Changes to a minibinder against a TraR/DksA family regulator

The target is a TraR/DksA family transcriptional regulator from the Patescibacteria group.

Target sequence: MAIPKDKLAELKETLLQEKERIQKNIKVLSKNMDFGDSPGMNNEEADESEETANELATIETLKDRVDNIDSALEKMAAGTYGVCDNCKGDIELELLEANPESAVCKKCKD

Starting binder sequence: SSADDVKEFKEIIADFEEQIKQKQAMIDKIEKSGSDDETAKIIKKFLQDDIKELQAAIDVLEKMIKARQSS

A model of the two together, with the target as the first chain:
């Protein structure tokens, strides 16, 4: 199914705004966990506590979202946005409206 | 500074809380429409999982704030 041109522009704007918000949050969180260019600064103090692990997992979740957004934007540039990565069928527009970075259709997601 | 860090963390929490509010509003709209087809169920589950993940991230940020205010 072809996505209407106006709808595609709306989804792209949403992705760009979300990417900017997420990158800002990553920057703040990474600054507070910055191991820096000082090789010994946090190696022995990098603790294996549940709190540190949860902080790192939060940052990784945000980075994964940026990767997904970048993939969706690349598909928009290539003309393949809305094609399921798994079955190559159309991703439902309602699913894309709820989550513009979706890479698989409802059948492949289920 | 510690105070600047806390302010930045609270801004991220506010951002995540706004996202939760928007995702909950989408869930509410689906439930109010009475739509119970397969697509609606998948979208609702996705939104619920997103909300859970955002709540977990908020819990992490709140602990980071508390640690900085306890010293």
């Amino acid at each position: 199914m072809a996505i209407p041109k106006d709808k595609l522009a709306e989804l792209k704007e949403t992705l760009l705004q979300e990417k900017e918000r997420i990158q800002k949050n990553i920057k703040v969180l990474s600054k507070n966990m910055d191991f820096g260019d000082s090789p010994g600064m946090n190696n022995e103090e990098a603790d294996e506590s549940e709190e540190t692990a949860n902080e790192l997992a939060t940052i990784e979740t945000l980075k994964d979202r940026v990767d997904n957004i970048d993939s969706a934007l690349e598909k928009m540039a290539a003309g393949t946005y809305g094609v399921c990565d798994n079955c190559k069928g159309d991703i439902e527009l309602e699913l894309l409206e709820a989550n513009p970075e979706s890479a698989v259709c409802k059948k492949c997601k289920d | 500074s510690s105070a600047d860090d806390v302010k930045e963390f609270k801004e991220i929490i506010a951002d995540f809380e706004e996202q939760i509010k928007q995702k909950q509003a989408m869930i509410d709209k689906i439930e109010k429409s009475g739509s119970d087809d397969e697509t609606a169920k998948i979208i609702k589950k996705f939104l619920q999982d997103d909300i859970k993940e955002l709540q977990a991230a908020i819990d992490v940020l709140e602990k980071m704030i508390k640690a900085r205010q306890s010293s």

All structures and binding outcomes described here are computed predictions, not measurements.

The first variant changes I12→L in the binder's first helix, and predicted binding is far weaker. I12 rests against target N25, V28 and L29, whereas the leucine version cannot be placed reliably on the target. Leucine is the same size but branches farther from the backbone, so shape probably matters here. I12 stays.

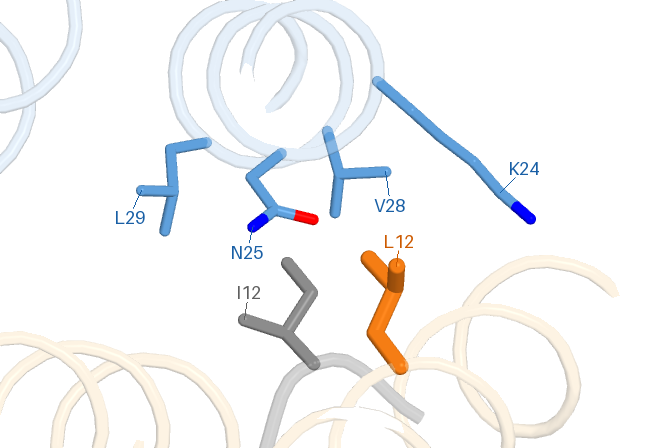
Binder I12→L near target N25, V28 and L29, with the old side chain in gray, the new one in orange and target residues in blue. The close-ups each come from a single predicted structure, whose polar contacts are dashed; some don't hold up in repeat predictions, and the text doesn't count them.

E8→D, also in the first helix, leaves predicted binding unchanged. Both side chains touch target V28, but the shorter aspartate loses the salt bridge to target K31, which suggests that this charge pair contributes little. The change is not kept.

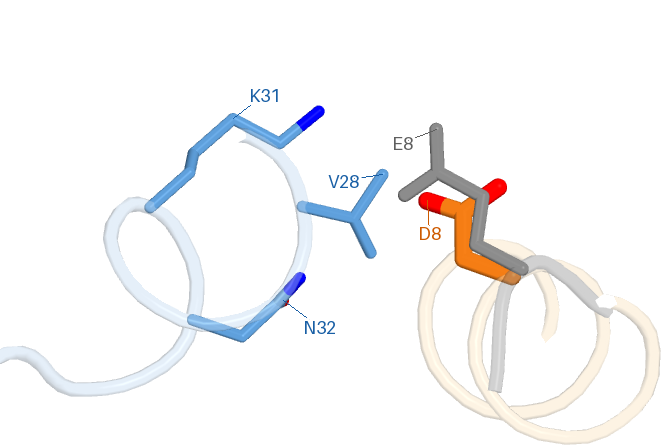
Binder E8→D beside target V28, K31 and N32.

In the second helix, A57→N is predicted to be neutral. Alanine only grazes target T58, while asparagine lies against it and forms a hydrogen bond. That bond may merely repay the cost of pulling polar groups away from water. A57 is retained.

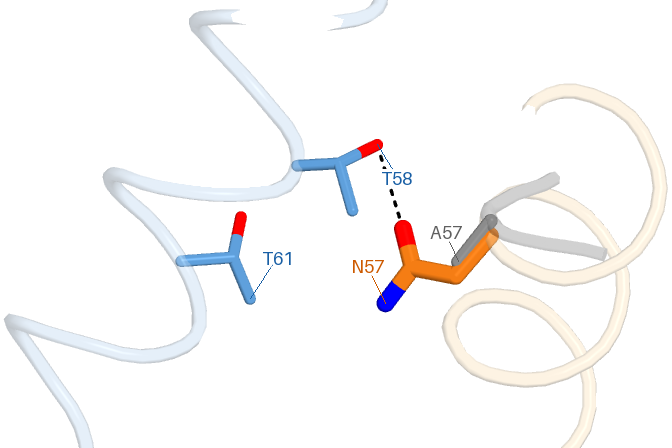
Binder A57→N with target T58 and T61.

F9→L, in the first helix, is expected to enhance affinity. Phenylalanine contacts target V28, L29 and N32, and leucine keeps only N32. Around it, binder L61 gains contact with target L29 as binder I12 loses it, binder M64 reaches target N32, and binder D5 forms a salt bridge with target K31. The smaller side chain may let both helices settle more comfortably. This becomes the best design so far.

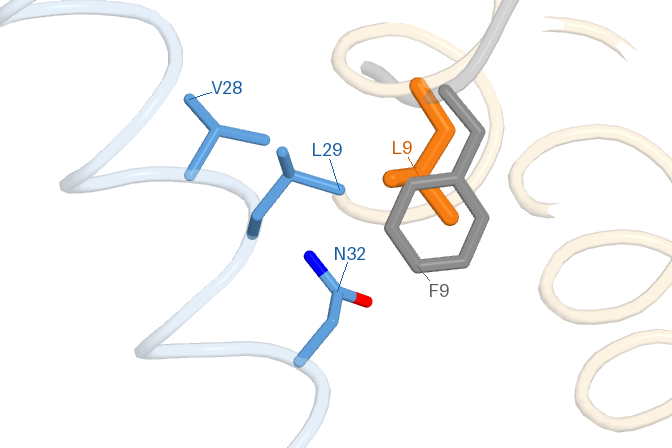
Binder F9→L beside target V28, L29 and N32.

With A57→V and R68→S together in the second helix, predicted binding is greatly reduced. Beforehand, A57 sits at the edge of target T58, and R68 hydrogen-bonds to the side chain and backbone of target N32. The variant has no dependable modelled arrangement, so contacts cannot show which change is responsible. Both are dropped.

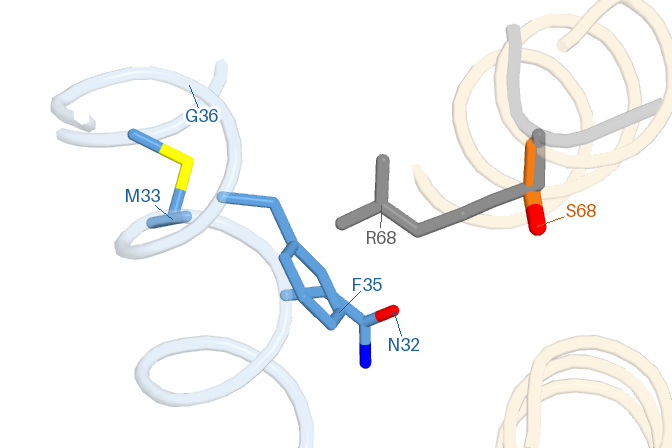
Binder R68→S near target N32, M33, F35 and G36.

L9→P is predicted to be strongly deleterious. Leucine touches target N32, but with proline the binder's placement becomes uncertain. Proline lacks the backbone hydrogen needed for helical hydrogen bonding and probably distorts the first helix. L9 stays.

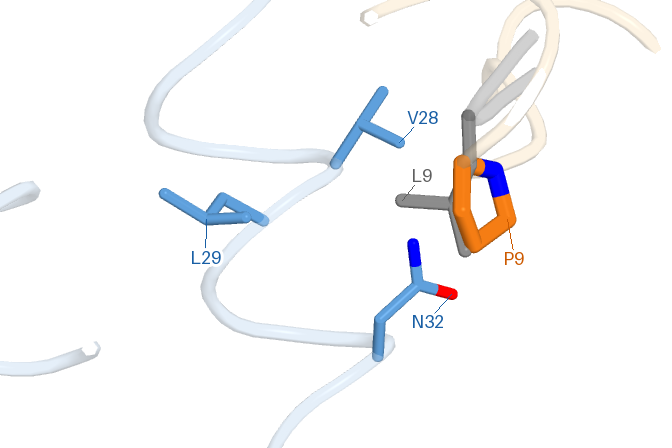
Binder L9→P with target V28, L29 and N32.

Pairing D5→N in the first helix with R68→M leaves predicted binding about the same. N5 still touches target N32 but loses the salt bridge to target K31. M68 only brushes target N32, without arginine's hydrogen bonds, and binder T39 loses contact with target E94. These polar links therefore seem dispensable. Neither change is adopted.

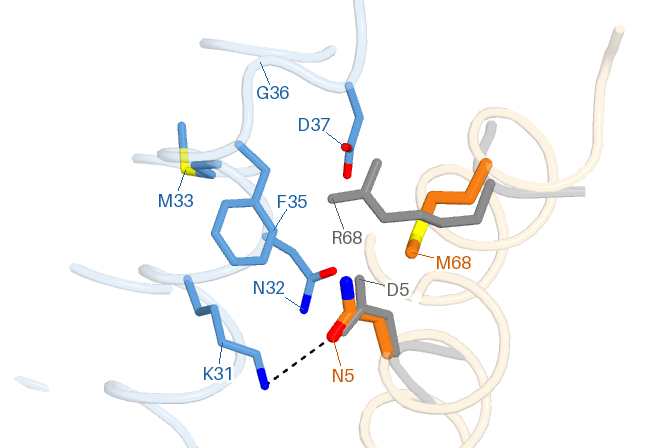
Binder D5→N and R68→M around target K31, N32 and M33.

The next variant combines I12→V with A67→K, and predicted binding is stronger. Valine, branched close to the backbone like isoleucine, preserves the contacts with target N25 and V28. Near the end of the second helix, A67 has no consistent partner, whereas lysine forms salt bridges with target D34, E51 and E55. Binder F16 also gains contact with target L62. A positive charge meeting an acidic patch is a plausible cause, although neither change is tested alone. Both carry forward.

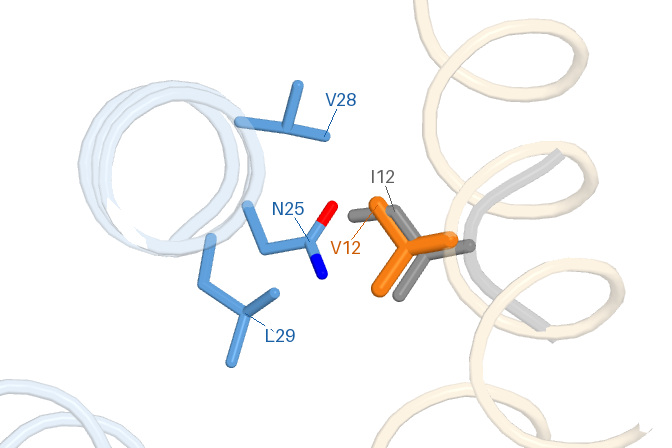
Binder I12→V beside target N25, V28 and L29.

D5→N together with F46→L is predicted to be neutral. Binder position 5 trades its salt bridge to target K31 for contact with target N32. In the second helix, leucine touches target loop residue N99 as phenylalanine does, so the ring seems unnecessary for that contact. Binder M26 loses target A98. The best design so far stands.

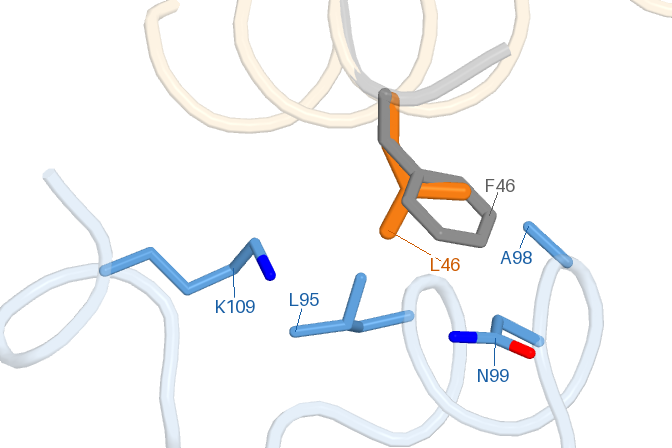
Binder F46→L near target L95, A98, N99 and K109.

F16→L with K67→P is expected to reduce affinity sharply. In the first helix, L16 gives up target L62 and only skims target N25. P67 loses the salt bridges to target D34, E51 and E55, and binder I43 separates from target A98. Lost charge pairing, a disturbed helix end and poorer hydrophobic contact could all contribute. Both changes are discarded.

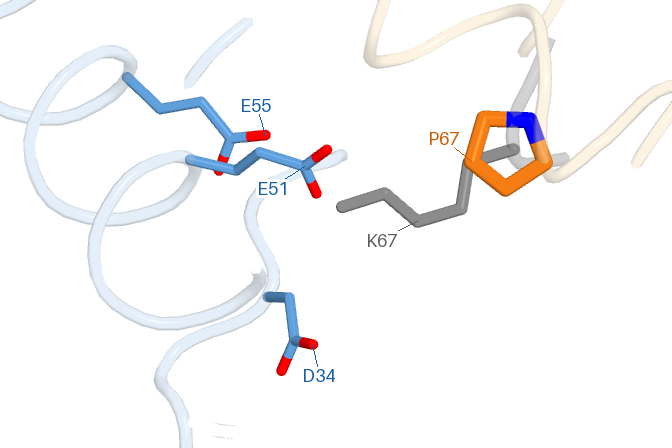
Binder K67→P with target D34, E51 and E55.

For F16→W plus E53→Y, predicted binding is unchanged. Tryptophan maintains the contact with target L62, suggesting room for a larger ring. Tyrosine, in the second helix, stays against target T61 and adds a hydrogen bond to the backbone of target T58, while binder D15 loses its bond to target N25. Gain and loss may cancel, and neither change is kept.

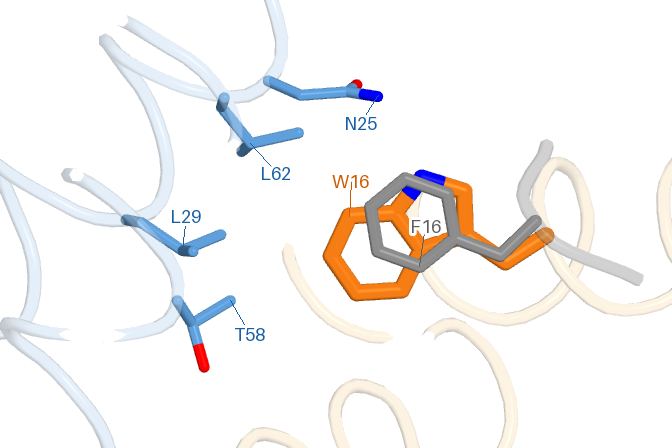
Binder F16→W among target N25, L29, T58 and L62.

Q19→R in the first helix and I42→L in the second are jointly predicted to be neutral. Q19 lightly touches target E18 and R65, while arginine lies against target R21, where repulsion between like charges may offset the added contact. Leucine simply reproduces isoleucine's contact with target K106. The pair is set aside.

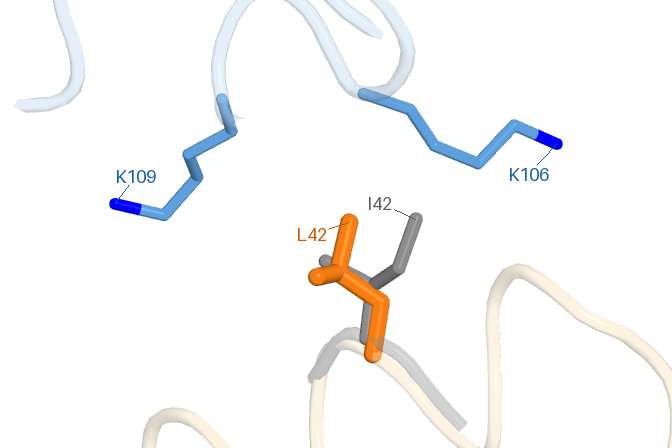
Binder I42→L beside target K106 and K109.

With binder changes E18→R and I42→F, predicted binding is improved. Position 18, in the first helix, has no lasting target contact before or after. Phenylalanine keeps target K106 and also reaches target L95 and K109, plausibly because a broad ring suits leucine and the hydrocarbon stems of lysines. Binder Q19 gains a hydrogen bond to target R65 and binder F46 meets target K109, while binder I43 and E53 lose target A98 and T61, respectively. The contacts point toward F42, but an indirect effect of R18 cannot be excluded. Both enter the best design so far.

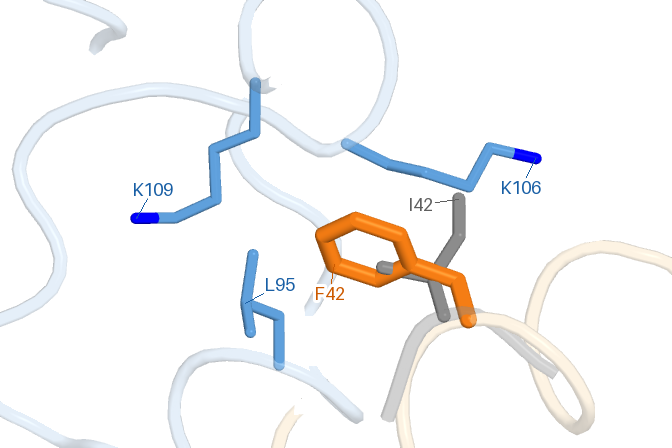
Binder I42→F with target L95, K106 and K109.

F46→H makes no appreciable difference to predicted binding. Phenylalanine lies against target N99 and K109, and histidine replaces those contacts with a hydrogen bond to N99, apparently an even exchange. Binder R68 also loses its bond to the backbone of target N32. F46 remains.

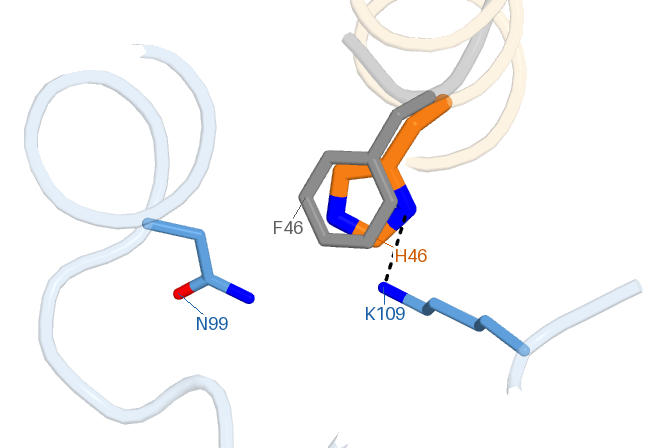
Binder F46→H near target N99 and K109.

E38→D and K67→R, at opposite ends of the second helix, leave predicted binding unchanged. Either acid at position 38 only grazes target K106. In the best design so far, K67 pairs with target E51 and E55. Arginine keeps these, adds target D34 and hydrogen-bonds to the backbone of target N32, a bond that binder R68 loses. Binder E11 also pairs with target K24. The extra contacts bring no evident benefit, perhaps because lysine already supplies the useful charge. Neither change is retained.

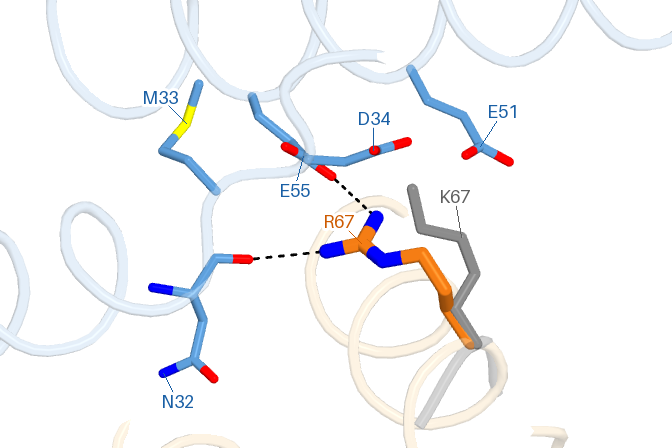
Binder K67→R beside target N32, D34, E51 and E55.

Combining D5→Q with L9→Q gives weaker predicted binding. Binder position 5 goes from skimming target K31 and N32 to resting on N32, while position 9 keeps target N32 but loses target V28. Binder V12 gains target L29, but binder M64 loses target L29 and N32, and binder R68 loses its backbone bond to that asparagine. Polar glutamine may be a poor partner for the target's valine, though the changes are not separated. Both are rejected.

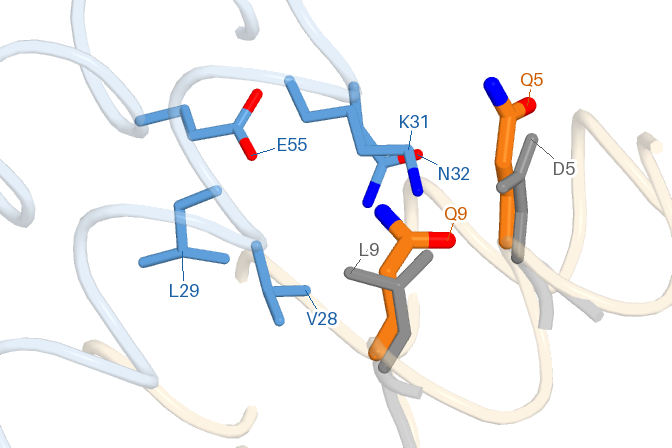
Binder L9→Q and D5→Q near target V28, L29, K31 and N32.

The best design overall carries F9→L, I12→V, E18→R, I42→F and A67→K. Its predicted binding is far stronger than that of the starting design, and its interface is modelled with confidence.

Final binder sequence: SSADDVKELKEVIADFERQIKQKQAMIDKIEKSGSDDETAKFIKKFLQDDIKELQAAIDVLEKMIKKRQSS

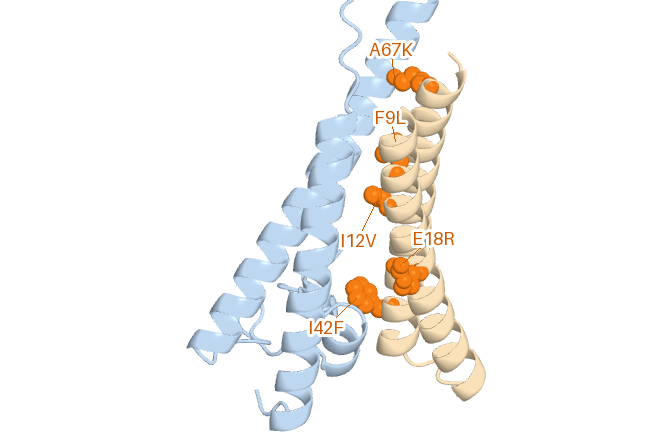
The whole final complex, with the target in pale blue, the binder in pale orange and side chains that differ from the start as orange spheres.

Against this target, the predictions favor carefully sized hydrophobic side chains along the target helix bearing N25, V28, L29 and N32. That means leucine rather than phenylalanine at binder position 9 and valine or isoleucine at 12, supported by binder L61 and M64. They also favor lysine or arginine at 67 facing target E51 and E55, and phenylalanine at 42 against target L95, K106 and K109, although both preferences are inferred from paired changes. An aromatic ring at binder position 16 maintains contact with target L62, while position 46 accepts phenylalanine, leucine or histidine.

Extra hydrogen bonds to target T58 and salt bridges to target K31 offer little predicted benefit. The clearest things to avoid in the binder are leucine at 12 and proline at 9. Proline at 67 with leucine at 16, valine at 57 with serine at 68, and glutamines at 5 and 9 are also predicted to be deleterious as pairs.